The target is a DUF7455 domain-containing protein from Actinomycetes. Its site combines a loop rich in small residues, a pair of strands with the turn between them, and a helical face bearing histidines and a lysine.

Target sequence: MTTTASPDLTASALTAADRCDACGAQGYVRVLMDAGELIFCAHHARKHAETIDRVATHVHDETSKLYEPESAEA

The binder is a nanobody, numbered sequentially along its chain, whose loops CDR1, CDR2 and CDR3 meet this site.

Starting design: QVQLVESGGGLVQAGGSLRLSCAASGSESSINAMGWYRQAPGKERELVAAISSDGITNYADSVKGRFTISRDNAKNTVYLQMNSLKPEDTAVYYCNFRDIERALLSGGRVEYWGKGTPVTVSS

Here is the predicted structure of the unmutated complex.
């Protein structure tokens, strides 16, 4: 995928600069919506999961990096 | 509309302490985030500390162990206890409020800033 692709693989990895909008911890989930985005840590992504599912146009989820880089539990 | 009123800044000697307060008015949301940012002359604004509605806190590495953020949900007020102050902590400190519930419903970030309270730490 060498051209500008659709947002389904929002190419950018989340970095230390991407902070959870709810608590300021490092962000692991980027939630894209019609007018912008929110970034959440794993905890707050879980807390708001049902609402995120209803409102997000796309979710970029890197939470697997927290627990088991080789094996995901969730 | 949310209005933020900061207080508690001032001049203090290195090693001293200050307690900042910021009261938010005009919001009934129970899902919100509050925090403190600072901006020194010639630098970008940086996060100092944040606290979620469920009490989860996070701090910049440069202030961990010295600063404590807390909140009083009944008063919609956030506090920053700043201990062991250093000259490098000199900055204008800004209160920040984010309405997470409204952001999710409106499809984009909803945030508000205070006017700032200057803090000067002399050596």
């Amino acid at each position: 995928m060498t051209t500008t692709a659709s947002p389904d693989l929002t190419a950018s990895a989340l970095t230390a600069a991407d902070r959870c909008d709810a608590c300021g911890a490092q962000g692991y989930v980027r939630v894209l919506m019609d007018a912008g985005e929110l970034i959440f840590c794993a905890h707050h992504a879980r807390k708001h999961a049902e609402t995120i599912d209803r409102v997000a146009t796309h979710v970029h989820d890197e939470t697997s990096k927290l627990y088991e880089p080789e094996s995901a539990e969730a | 509309q949310v209005q933020l009123v900061e207080s508690g800044g001032g001049l203090v000697q290195a090693g001293g302490s200050l307690r900042l307060s910021c009261a938010a008015s005009g919001s009934e949301s129970s899902i919100n985030a509050m925090g403190w940012y600072r901006q020194a002359p010639g630098k970008e604004r940086e996060l100092v500390a944040a606290i979620s509605s469920d009490g989860i806190t996070n701090y910049a590495d440069s202030v961990k162990g010295r600063f404590t953020i807390s909140r009083d949900n009944a008063k919609n007020t956030v506090y920053l206890q700043m201990n062991s102050l250093k000259p490098e902590d000199t900055a204008v400190y800004y209160c920040n409020f984010r309405d997470i519930e409204r952001a999710l419903l409106s499809g984009g970030r909803v945030e508000y800033w205070g006017k700032g309270t200057p803090v000067t730490v002399s050596s």

All structures and effects on binding described here come from computation rather than experiment. Every edit is in the nanobody and is made on the best design so far.

## Mutant 1: Ala33Phe

Ala33Phe, in CDR1, leaves predicted binding about the same. Alanine rests against target Ala22, and the larger ring also reaches Cys23. Elsewhere, binder Leu104 gains contact with target Val55 while binder Ile56 loses target His44. The ring fits without apparent benefit, so alanine stays.

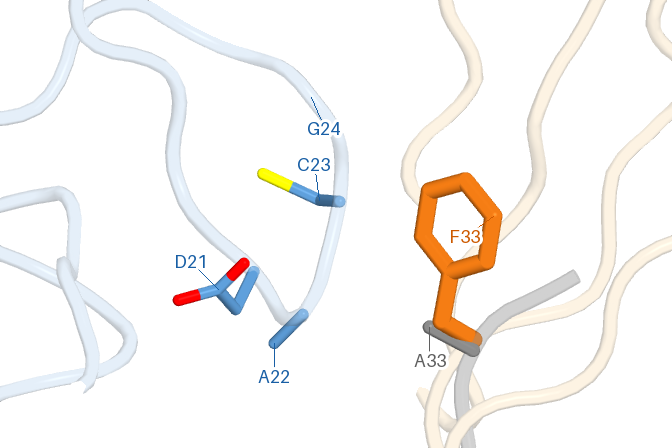
Ala33Phe near target Ala22 and Cys23, with the old side chain gray, the new one orange and target residues blue. These views use one predicted model apiece and draw its polar contacts as dashes; the text goes by what most predictions agree on, which may be fewer bonds.

## Mutant 2: Ile100Phe, Leu104Asn, Arg109Glu

Ile100Phe, Leu104Asn and Arg109Glu, all in CDR3, give a large predicted loss. Ile100 and Leu104 normally share a hydrophobic patch around target Phe40, and Arg109 forms a salt bridge with target Asp21. The mutant has no reliable pose. Crowding, lost nonpolar packing and charge repulsion could all contribute.

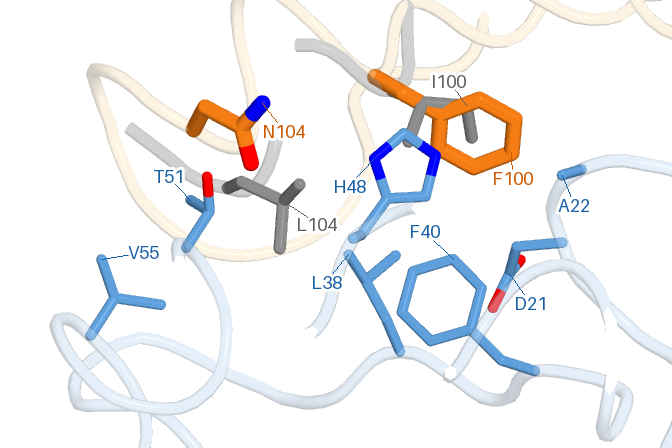
Leu104Asn and Ile100Phe laid onto the earlier pose, near target Leu38, Phe40 and His48.

## Mutant 3: Arg109Val

Arg109Val ranks worse. Arginine lies along target Leu38 and pairs its positive charge with Asp21. Short, neutral valine does neither and only grazes target Glu37, suggesting that reach, charge or both matter here.

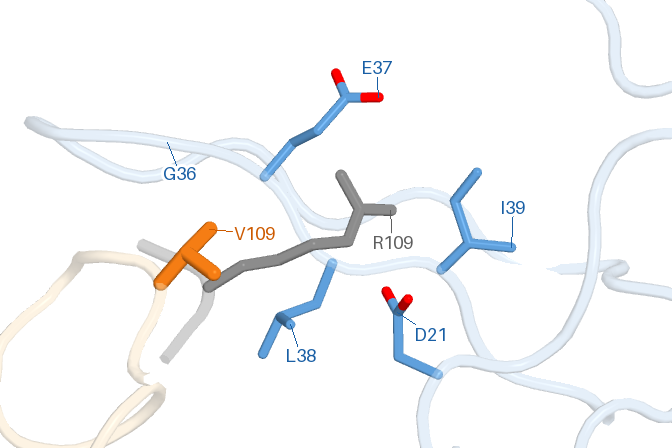
Arg109Val beside target Asp21, Glu37 and Leu38.

## Mutant 4: Arg109Tyr

Arg109Tyr is expected to reduce affinity. Tyrosine preserves the packing on target Leu38 but loses the salt bridge to Asp21. Bulk alone appears unable to replace that charge pair.

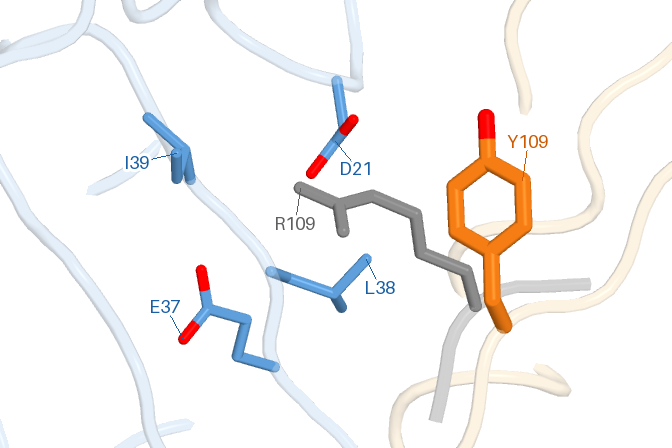
Arg109Tyr beside target Asp21 and Leu38.

## Mutant 5: Asn58Arg, Gly107Tyr, Arg109Lys

Combining Asn58Arg in CDR2 with Gly107Tyr and Arg109Lys in CDR3 is predicted to impair binding severely. Asn58 ordinarily hydrogen-bonds to the backbone of target Cys23, and Gly107 bonds backbone to backbone with target Ala35 and Gly36. Both close approaches may exclude large side chains. Lysine retains the charge at 109, but with the docking uncertain, its own effect is unknown.

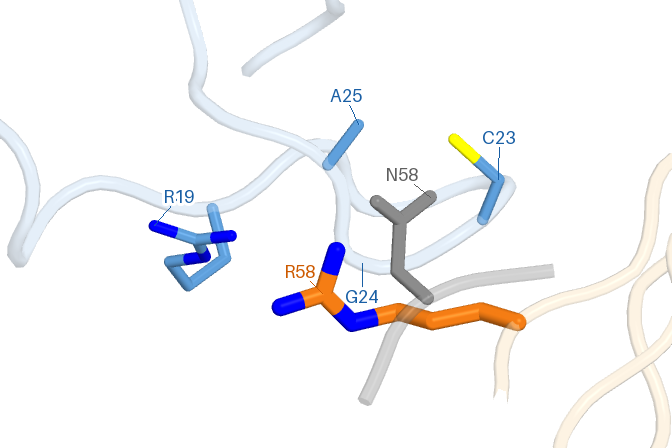
Asn58Arg near target Cys23, Gly24 and Ala25.

## Mutant 6: Ala33Arg, Asp54Gly, Ala103Ser

Ala33Arg, Asp54Gly and Ala103Ser, one in each CDR, together rank far worse. No convincing complex emerges. Glycine removes the carboxylate that hydrogen-bonds to target His43 and His44 and forms a salt bridge with Lys47. The other edits put polar groups where alanines touch target Ala22 and Leu38, so the blame may be shared.

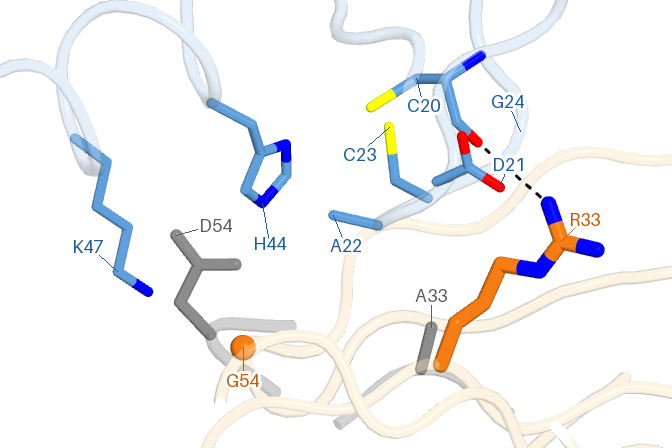
Ala33Arg and Asp54Gly near target Ala22, His44 and Lys47.

## Mutant 7: Ile51Pro, Leu104Asn, Arg109Thr

A large predicted loss follows Ile51Pro in CDR2 with Leu104Asn and Arg109Thr. Ile51 only brushes target Ala22, but proline could distort the binder's backbone. Asparagine replaces a hydrophobic contact residue, and threonine cannot form a salt bridge with target Asp21. The pose is too uncertain to separate these effects.

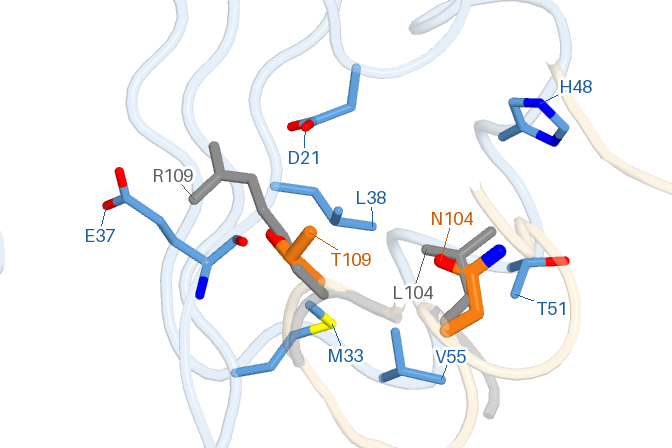
Leu104Asn and Arg109Thr laid onto the earlier pose, near target Asp21, Leu38 and His48.

## Mutant 8: Ala103Val

Ala103Val, in CDR3, is predicted to diminish binding sharply. Alanine's methyl group sits against target Leu38, whereas the valine mutant finds no dependable pose. Both are nonpolar, so the likely problem is a branched side chain that crowds the contact or strains the loop.

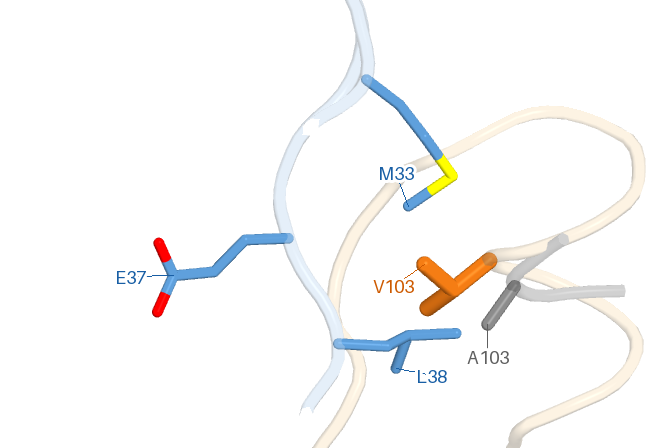
Ala103Val near target Met33, Glu37 and Leu38.

## Mutant 9: Ala50Glu, Arg98Glu, Gly107Leu

With Ala50Glu in CDR2 and Arg98Glu and Gly107Leu in CDR3, the design ranks far worse. Ala50 lightly touches target Cys23 and Gly24, while Arg98 forms a salt bridge with target Asp21. The edits bring negative charge toward that acidic loop and add bulk where Gly107 meets the target backbone. Any of them might explain the lack of a credible pose.

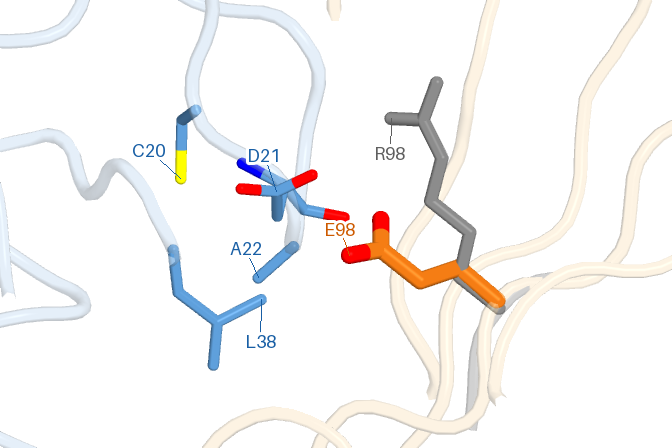
Arg98Glu laid onto the earlier pose, near target Asp21.

## Mutant 10: Asp54Trp

Asp54Trp, in CDR2, is expected to reduce affinity greatly. Aspartate engages target His43, His44 and Lys47, and tryptophan leaves the complex without a well-defined pose. A big neutral ring probably suits this polar helical face much less than a compact acid.

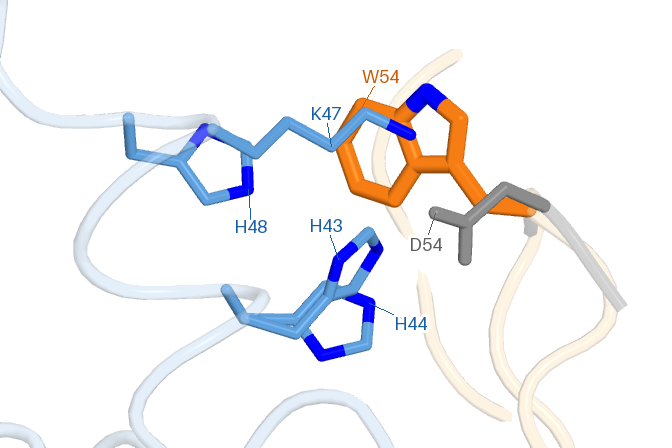
Asp54Trp laid onto the earlier pose, near target His43, His44 and Lys47.

## Mutant 11: Arg109His

Arg109His brings a predicted loss. Histidine only skims target Asp21, Glu37 and Leu38, replacing arginine's packing and salt bridge with marginal contact. It is shorter and mostly neutral, and like valine and tyrosine it points to the value of a long, positive side chain here.

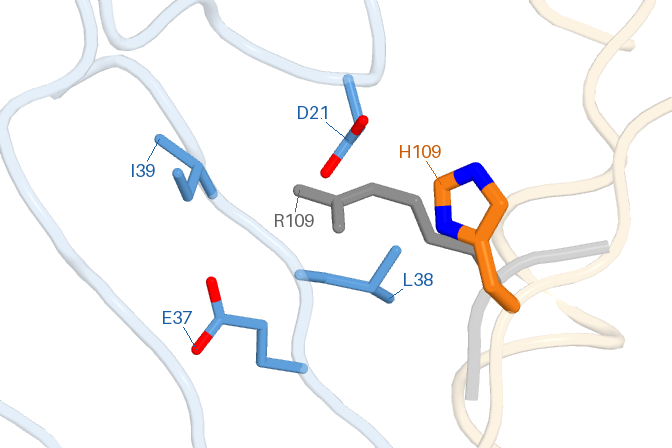
Arg109His beside target Asp21, Glu37 and Leu38.

## Mutant 12: Leu104Asn

On its own, Leu104Asn ranks far worse. Leucine nestles among target Leu38, Phe40, His48 and Thr51; with asparagine, no trustworthy pose is found. A polar amide is probably costly to bury there. This edit could suffice to explain mutants 2 and 7, which therefore say little about their other edits.

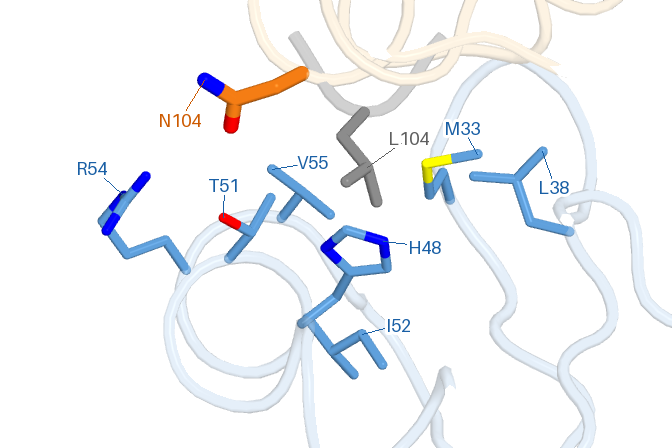
Leu104Asn near target Leu38, His48 and Thr51.

## Mutant 13: Arg98Glu, Gly107Asp, Arg109Tyr

The CDR3 edits Arg98Glu, Gly107Asp and Arg109Tyr are predicted to impair binding heavily. They remove the arginines that pair with target Asp21 and add acids to a loop facing an already acidic surface. The docking becomes unreliable. Arg109Tyr alone costs less, so one or both new acids likely add to the damage.

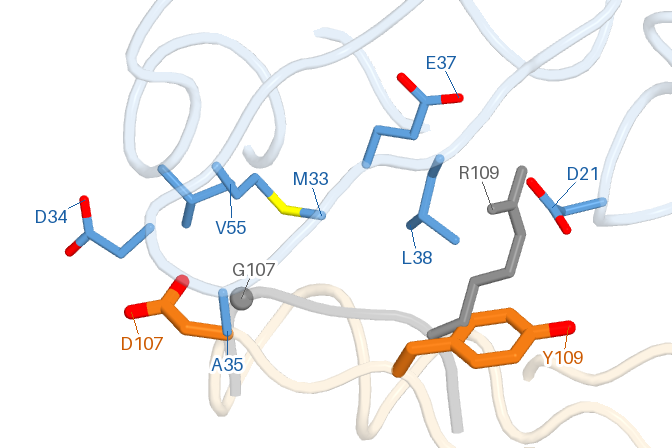
Gly107Asp and Arg109Tyr laid onto the earlier pose, near target Asp21, Asp34, Ala35 and Glu37.

## Mutant 14: Ile31Asp

Ile31Asp, in CDR1, is predicted to improve binding. Isoleucine simply leans on target His48, whereas aspartate hydrogen-bonds to it. A polar partner seems to suit this side of the histidine better. The edit is kept, making this the best design so far.

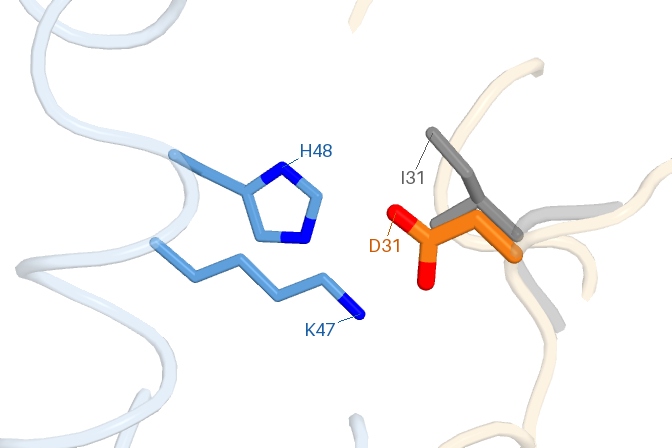
Ile31Asp near target Lys47 and His48.

## Mutant 15: Ala50Val, Leu105Arg, Ser106Leu

Adding Ala50Val in CDR2 and Leu105Arg and Ser106Leu in CDR3 yields a predicted gain. Valine turns a glancing contact with target Cys23 into closer packing, and binder Arg98 gains a hydrogen bond to the backbone of target Asp21. Position 105 makes no lasting target contact before or after, and 106 still just grazes target Ala35. No single edit can be credited, and all three carry forward with Asp31.

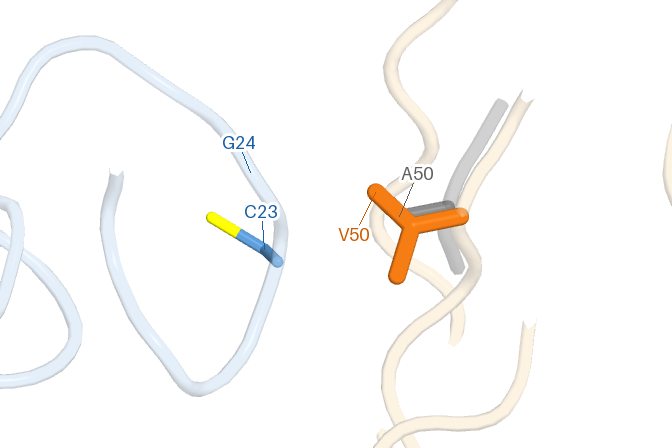
Ala50Val beside target Cys23 and Gly24.

## Mutant 16: Glu28Asp, Val50Ala, Gly108Lys

Glu28Asp in CDR1, Val50Ala in CDR2 and Gly108Lys in CDR3 together rank level with the best design so far. Position 28 stays out of steady contact. Alanine loosens the packing on target Cys23, while lysine presses on target Ala35, which glycine only brushes. Binder Arg109 trades target Glu37 for Leu38, and binder Ile56 loses target His43. These changes may cancel or may each matter little, and the edits are not kept.

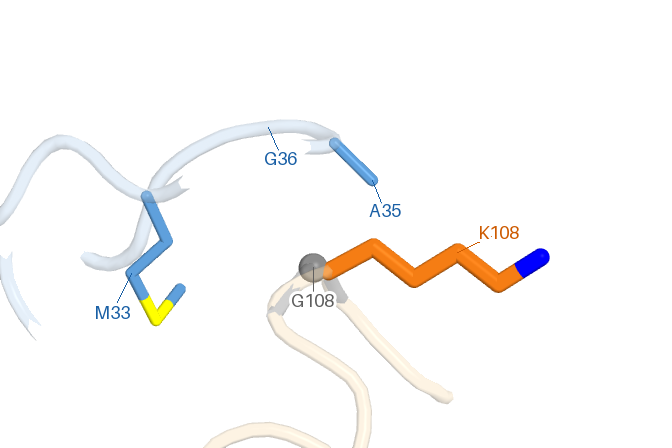
Gly108Lys near target Met33, Ala35 and Gly36.

## Mutant 17: Ser52Ile, Asn58Tyr, Arg98Gly

Ser52Ile and Asn58Tyr in CDR2, with Arg98Gly in CDR3, are predicted to diminish binding greatly. Ser52 and Asn58 fit closely against target Cys23, where larger residues may clash. The edits also remove the side chains of Asn58 and Arg98 that hydrogen-bond to the target backbone. With no clear pose, the cause cannot be narrowed further.

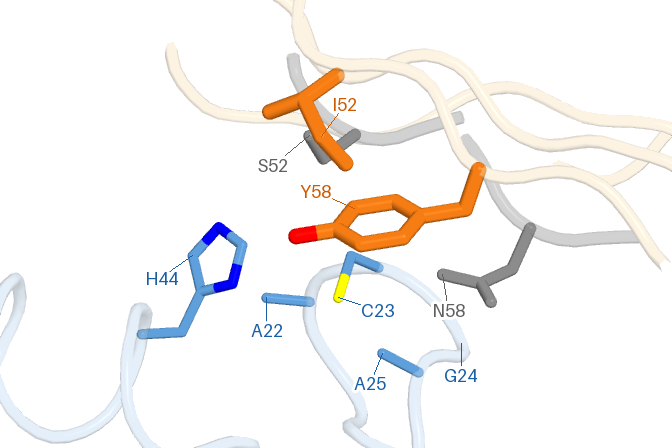
Asn58Tyr and Ser52Ile near target Cys23, Gly24, Ala25 and His44.

## What the target asks of a binder

The best design overall is mutant 15, carrying Ile31Asp, Ala50Val, Leu105Arg and Ser106Leu. It ranks better than the start, and its interface is predicted with moderate confidence.

Final design: QVQLVESGGGLVQAGGSLRLSCAASGSESSDNAMGWYRQAPGKERELVAVISSDGITNYADSVKGRFTISRDNAKNTVYLQMNSLKPEDTAVYYCNFRDIERALRLGGRVEYWGKGTPVTVSS

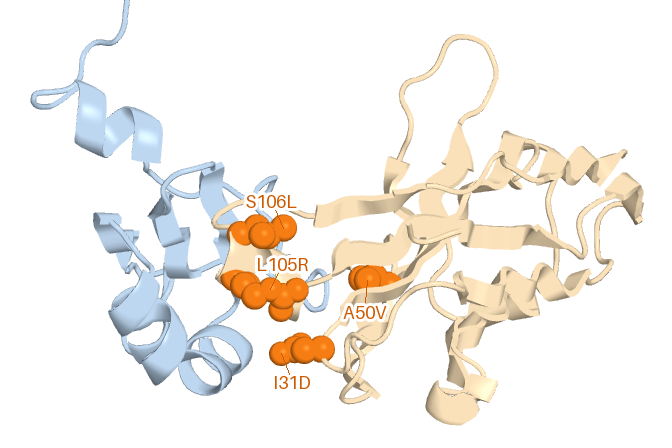
The final complex, with the target pale blue, the binder pale orange and side chains that differ from the start as orange spheres.

The predictions favor a hydrophobic CDR3 center, with Ile100 and Leu104 covering the patch around target Leu38 and Phe40 and a small alanine at 103. Around it, they favor complementary polar groups: binder Arg109 for target Asp21, binder Asp54 for target His43, His44 and Lys47, and binder Asp31 for target His48.

Binder Asn58, Arg98 and Gly107 hydrogen-bond to the target backbone, while Val50, Ser52 and Ile56 surround target Cys23. These look worth preserving, although Ile56 is never edited and the rest change only in combinations.

The clearest things to avoid, according to the predictions, are a polar amide at 104, branching at 103, a bulky aromatic at 54 and loss of the positive charge at 109. Combinations that put acids into CDR3 also fare poorly, and extra bulk at 33 offers no predicted gain.